A phenylalanine on a loop, neighbored by valines from the strands, offers a binder an oily landing place on this SPOR domain-containing protein from Eubacteriales.

The target sequence: MPGSKVTDDGYVRGYYFKIPKDASDRRLTQININGGDYHVFGIRLGDSVEQAAEKLKQRGYKRTKSMEDIYREGIHRTRFQKELVIIDLQTEMNSQIIKGISVLTDYP

The starting minibinder, 77 residues long: MSARTRRQLRELEEQRSVIANVVEQVLRHRLSKRAAARLLRRAERFYERYVRAFLRGRLSFEETWQRIDQAFERALQ

Folding the sequences together gives this model.
Amino acid sequence: MPGSKVTDDGYVRGYYFKIPKDASDRRLTQININGGDYHVFGIRLGDSVEQAAEKLKQRGYKRTKSMEDIYREGIHRTRFQKELVIIDLQTEMNSQIIKGISVLTDYP
Amino acid sequence: MSARTRRQLRELEEQRSVIANVVEQVLRHRLSKRAAARLLRRAERFYERYVRAFLRGRLSFEETWQRIDQAFERALQ
């Protein structure tokens, strides 16, 4: 069974893990948006991080530390969190233009 | 109702809100507005059922979270 599924247009990918590790089924734990006209709460690819921050703040999200993406050279992530929900905004280094959005669950 | 339970309900509602937002858009790329709305509403009814079971102590928080994910994932099938 694959650990991820992607939409027919190739722009939205869901990732599935067993949580807890001994679970009988995998759970959807992360959604990545890498193209198309998709949005998360009105935040779209092509928006600036500052535009997105304003929208997320209005919804109760708090910005945490921005970080260089450990899996992709030249990609920077700006992270927002509310309760257990994390939204990462991906940009190129030295850019404020969003090229990817990830929605994740922060399980301890 | 305890403060812990109130926090957990807020977490479940935020999960539902985020996943419903994305799932609706995915469905609208494949289906009419009406067909997408029907599938999404079915998932929302499951959410309501699972939250009630959680509040009655029949599901743990983690089980409830899993059932919500499954309900919205099924709408994509």
């Amino acid at each position: 069974m694959p650990g991820s599924k992607v939409t027919d247009d190739g722009y939205v990918r869901g990732y599935y893990f067993k949580i807890p590790k001994d679970a009988s089924d995998r759970r959807l734990t992360q959604i990545n948006i890498n193209g198309g006209d998709y949005h998360v709460f009105g935040i779209r690819l092509g928006d600036s991080v500052e535009q997105a921050a304003e929208k997320l703040k209005q919804r109760g999200y708090k910005r945490t530390k921005s970080m260089e993406d450990i899996y992709r050279e030249g990609i920077h992530r700006t992270r927002f969190q509310k309760e257990l929900v994390i939204i990462d905004l991906q940009t190129e280094m030295n850019s404020q233009i969003i090229k990817g959005i990830s929605v994740l669950t922060d399980y301890p | 109702m305890s403060a812990r339970t109130r926090r957990q309900l807020r977490e479940l509602e935020e999960q539902r809100s985020v996943i419903a937002n994305v799932v609706e858009q995915v469905l609208r790329h494949r289906l009419s507005k009406r067909a997408a709305a029907r599938l999404l509403r079915r998932a929302e009814r499951f959410y309501e059922r699972y939250v009630r079971a959680f509040l009655r102590g029949r599901l743990s928080f983690e089980e409830t979270w899993q059932r919500i994910d499954q309900a919205f994932e099924r709408a994509l099938q």

The binder's first helix crosses that phenylalanine, target F41, while its third lies against target L84, R27 and Y16. All structures and outcomes here are computed, not measured. Each step makes substitutions in the best binder so far, the incumbent.

Q: N21 rests on target F41 and hydrogen-bonds to its backbone, while Q66 leans on target R27. Gain, loss or no change from N21K with Q66I?

A: A large predicted loss, with no reliable bound arrangement. Lysine may fail to replace the backbone bond, though either substitution could be responsible.

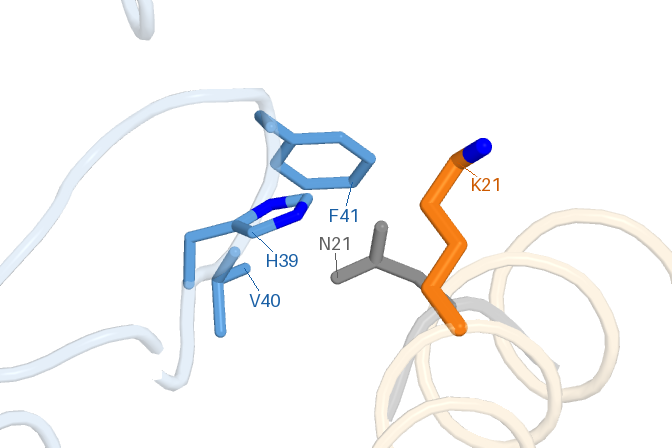
N21K near target H39, V40 and F41, with the old side chain gray, the new one orange and target residues blue. Throughout, dashed lines are the polar contacts of just the one model drawn; the text goes by what most predictions agree on, which may be fewer bonds.

Q: E14 forms a salt bridge with target K82 and a hydrogen bond with target Y61; H29 touches target Y38. Which direction does binding move with E14R and H29K?

A: Sharply downward in the prediction, leaving the binder's placement uncertain. Putting a positive charge beside target K82 is a plausible cause.

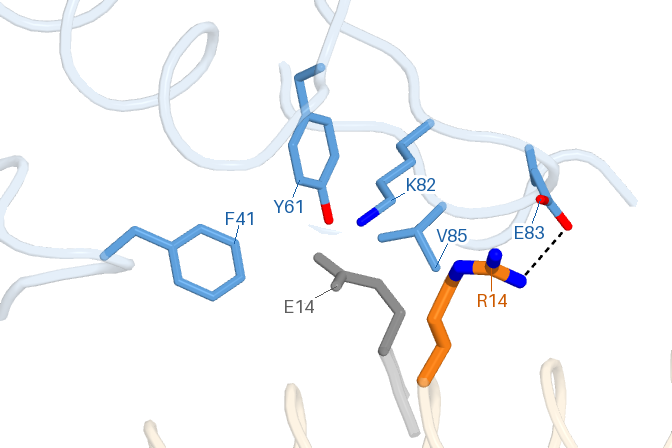
E14R among target Y61, K82, E83 and V85.

Q: E11 sits against target L84 and the like-charged target E83, and V22 meets target I31. True or false: E11R with V22A would favor binding.

A: False; predicted binding weakens, and no trustworthy pose emerges. Arginine looks suited to an acidic neighbor, but alanine's smaller hydrophobic surface may outweigh any benefit.

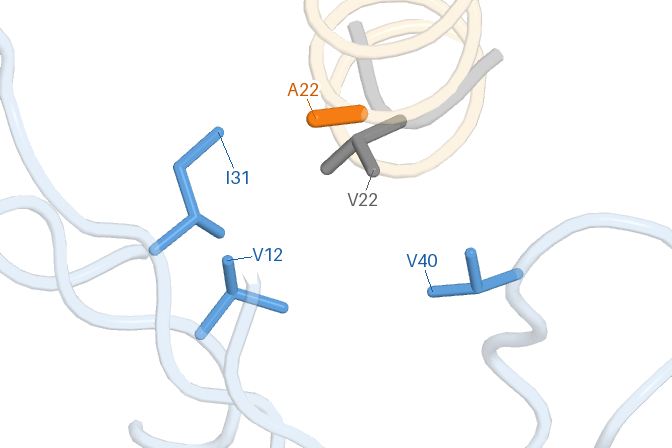
V22A, laid onto the earlier pose, with target V12, I31 and V40.

Q: V18 nestles against target F41 and V103. Gain, loss or no change from V18I alone?

A: A large computed loss, without a dependable pose. Isoleucine adds just one carbon, which suggests that this hydrophobic spot has little room to spare.

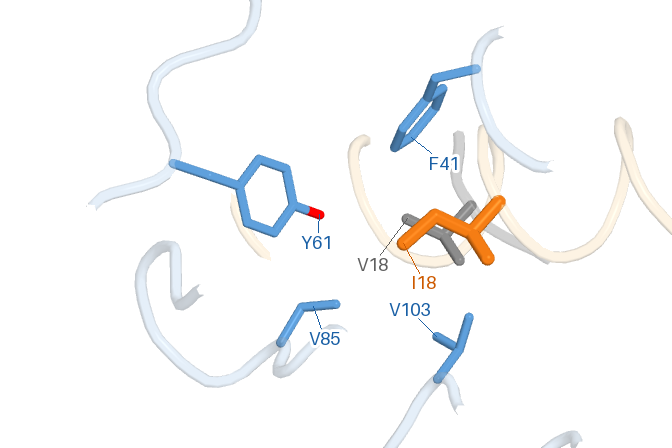
V18I among target F41, Y61, V85 and V103.

Q: Besides its polar bonds, E14 lies against target V85, and H29 rests on target Y38. Where does binding go with the hydrophobic pair E14L and H29I?

A: Downward, as modelled, and the new contacts are uncertain. Leucine cannot make glutamate's bonds to target K82 and Y61, a likely cost, though position 29 changes too.

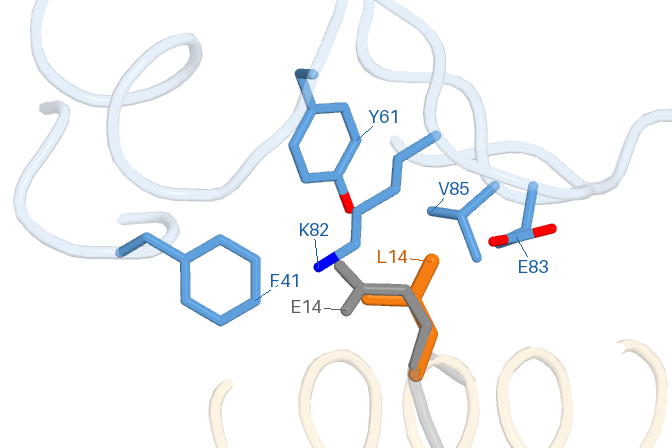
E14L, superimposed on the earlier pose, with target Y61, K82 and V85.

Q: On the third helix, Q66 contacts target R27, while D69 only grazes target R27 and L28. True or false: Q66R with D69E would favor binding.

A: True, by a wide predicted margin, and both join the incumbent. E69 forms a salt bridge with target R27, and R66 lies against that same arginine, while E73 loses its bridge to target K5. Glutamate's extra reach may help, but neither substitution is tested alone.

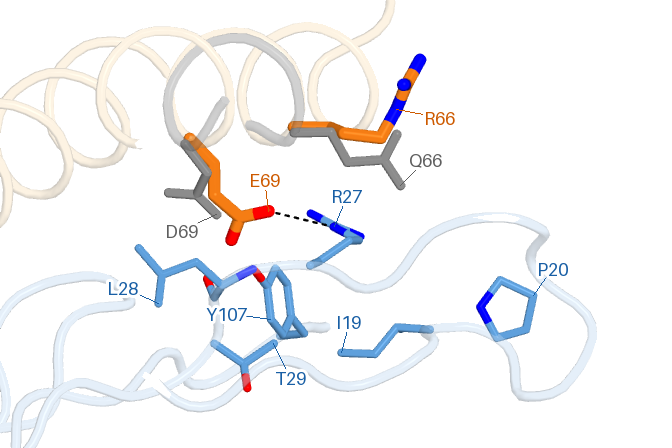
Q66R and D69E near target R27, L28 and Y107.

Q: E11 still touches target E83 and L84, acid beside acid. Gain, loss or no change from E11Q?

A: A predicted gain, and Q11 is carried forward. It keeps both contacts, although S17 loses a hydrogen bond to target R59. The neutral amide probably relieves repulsion while preserving glutamate's shape.

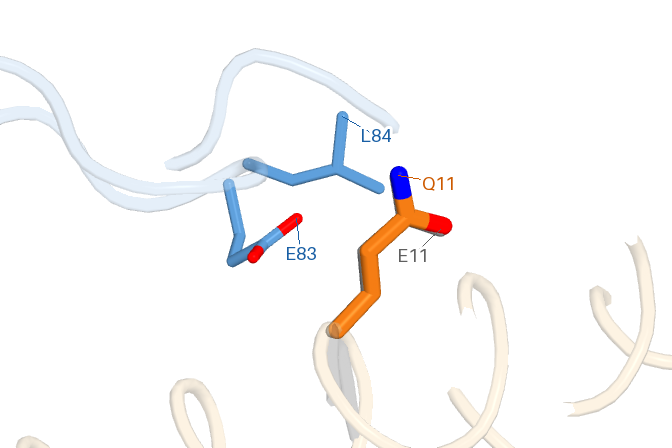
E11Q beside target E83 and L84.

Q: V18 now fits among target F41, V85 and V103, and R66 lies against the like-charged target R27. Which way does binding move with V18H and R66Q?

A: Far downward, by the prediction. The binder adopts a different pose, with H18 brushing target Y15 and Q30 and Q66 finding no lasting partner. Histidine is probably too bulky and polar for valine's niche.

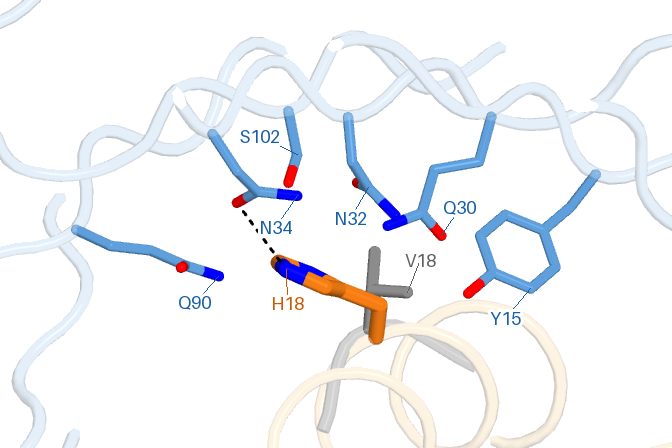
V18H, with the old binder laid onto the new pose, near target Y15 and Q30.

Q: Q25 lies along target Y38 and H39, hydrogen-bonding to the latter's backbone, and E62 touches target Y107. True or false: Q25S with E62V would favor binding.

A: False; predicted binding is about the same, so the incumbent stays. Serine keeps the backbone bond, perhaps the essential job here, while V62 makes no consistent contact. New packing by V22, V26 and F61 may offset lost contacts, including E69's bridge to target R27.

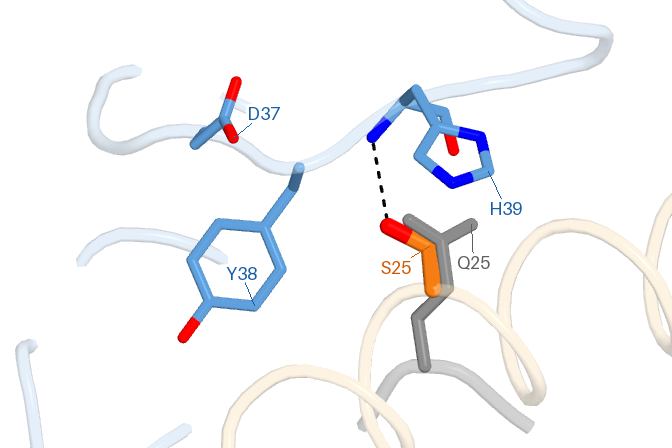
Q25S alongside target D37, Y38 and H39.

Q: N21 both touches target F41 and hydrogen-bonds to its backbone. Gain, loss or no change from N21M alone?

A: A large modelled loss. Methionine spreads across target H39, V40 and F41, but the hydrogen bond is gone. Broader packing apparently cannot replace a well-placed amide.

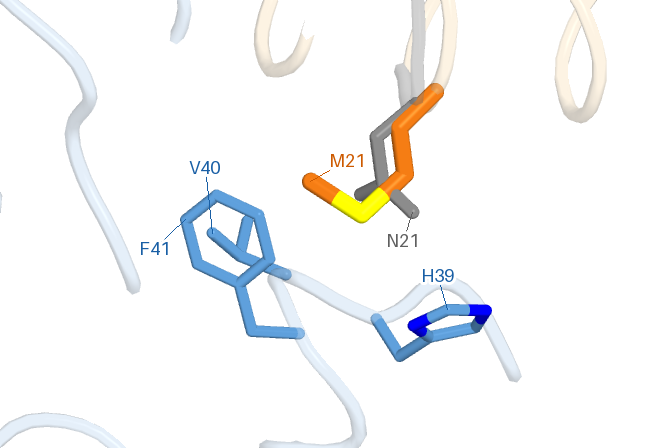
N21M beside target H39, V40 and F41.

Q: V18 occupies the patch by target F41, and F61 covers target L84 and Y107. Which direction does binding take with V18E and F61K?

A: Steeply downward in the model, with no convincing placement. Both put charges against largely nonpolar surfaces, where shedding water is probably costly.

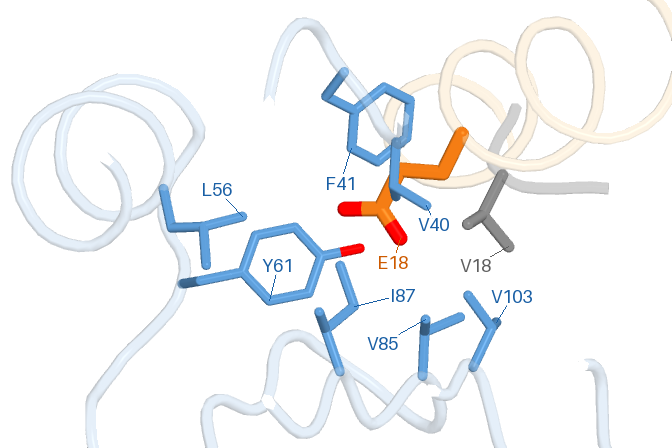
V18E, laid onto the earlier pose, among target F41, V85 and V103.

Q: I19 on the first helix skims target L28, and E73 on the third rests on target Y16. True or false: I19L with E73D would favor binding.

A: True; predicted binding improves, and the incumbent takes both. D73 hydrogen-bonds to target Y16 and also contacts target L28, while E69 settles against target R27. L19 only brushes target I31, so the shorter acid may be helping, although the pair's effects cannot be separated.

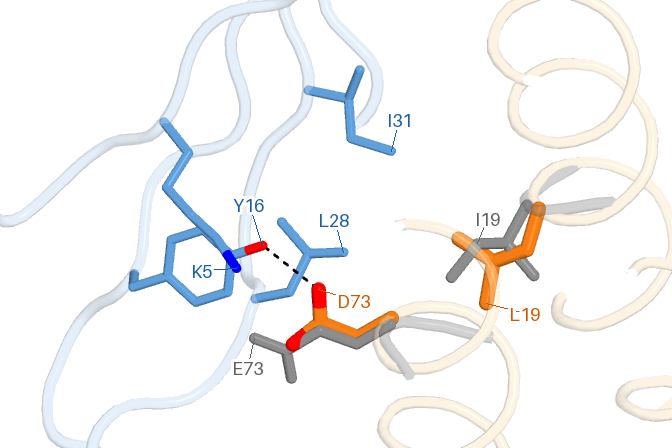
E73D and I19L with target K5, Y16, L28 and I31.

Q: F61 and W65 both press on target L84, and W65 also meets target T105. Gain, loss or no change from F61W with W65I?

A: A large predicted loss, with no clear binding pose. A bigger ring at 61 might crowd the interface, or isoleucine might fit poorly at 65.

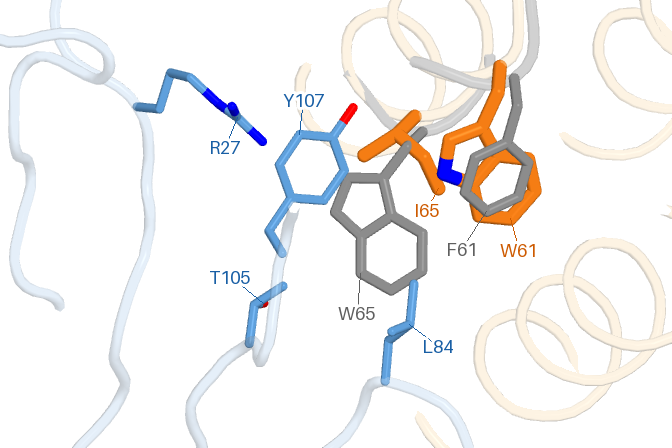
W65I and F61W, overlaid on the earlier pose, with target L84, T105 and Y107.

Q: Q11 touches target E83 and L84, while E62 now has no regular partner. Which way does binding go with Q11Y and E62D?

A: Far downward, as computed. Yet Y11 keeps both neighbors, D62 forms a salt bridge with target R27, and E69 gains a hydrogen bond to target Y107. The contacts do not explain this result.

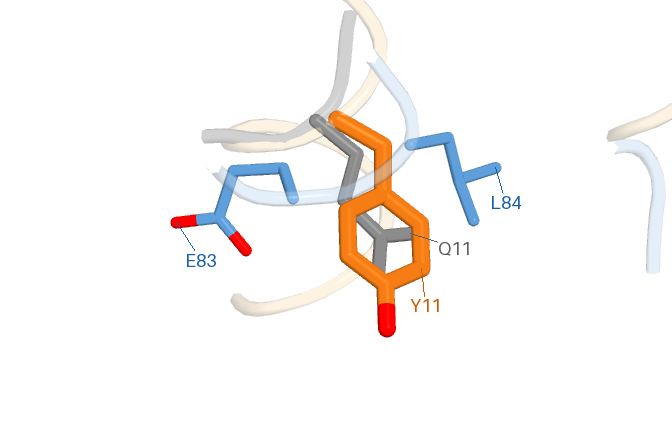
Q11Y next to target E83 and L84.

Q: H29 hydrogen-bonds to target D37 and touches target Y38; W65 covers target L84 and T105. True or false: H29S with W65V would favor binding.

A: False; expected binding is roughly unchanged, and neither is kept. S29 hardly reaches target D9 and Y38, while V65 meets target L84 and Y107. New contacts from Q15 to target L84 and from E69 to target Y107 may compensate for the smaller side chains.

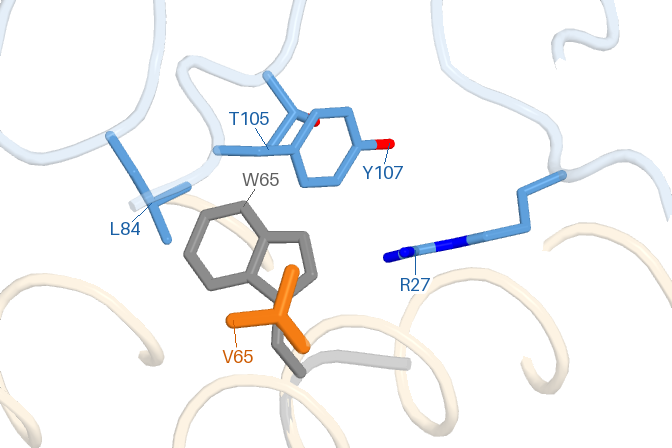
W65V near target L84, T105 and Y107.

Q: S17 scarcely reaches target F41, and R66 still abuts target R27. Gain, loss or no change from S17E with R66Y?

A: Essentially no predicted change, so the incumbent stands. E17 meets target F41 and forms a salt bridge with target R59, while Y66 rests on target R27 without charge repulsion. E69 loses its packing on that arginine, which may cancel the benefits.

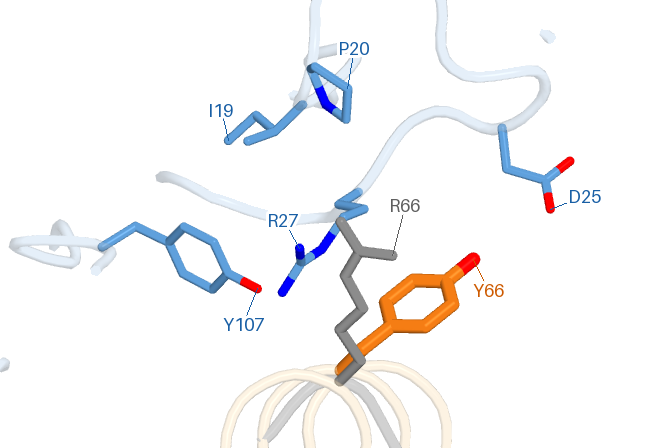
R66Y near target P20, D25 and R27.

The best design overall carries E11Q, I19L, Q66R, D69E and E73D. Its interface is confidently modelled, and it is predicted to bind far better than the start.

Its sequence: MSARTRRQLRQLEEQRSVLANVVEQVLRHRLSKRAAARLLRRAERFYERYVRAFLRGRLSFEETWRRIEQAFDRALQ

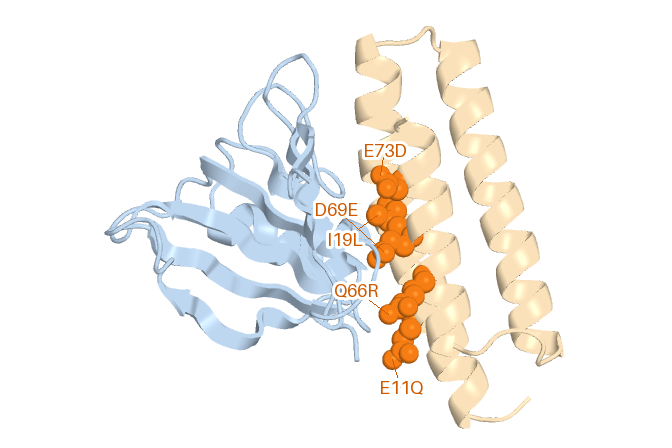
The final complex, with the target pale blue, the binder pale orange and side chains that differ from the start as orange spheres.

What this target wants, according to the predictions, is a precise fit around its F41. On the binder's first helix, single substitutions favor a compact valine at 18, a backbone-bonding asparagine at 21 and a neutral glutamine at 11 beside target E83. Paired substitutions suggest keeping glutamate at 14 for target K82 and Y61.

On the third helix, the predictions favor glutamate at 69 near target R27, aspartate at 73 near target Y16 and phenylalanine at 61 on target L84, though all that evidence comes from pairs. Binder positions 17, 25, 29, 65 and 66 appear to tolerate some alternatives. The changes to avoid are extra bulk or charge at 18 and trading away the polar bonds at 14 and 21.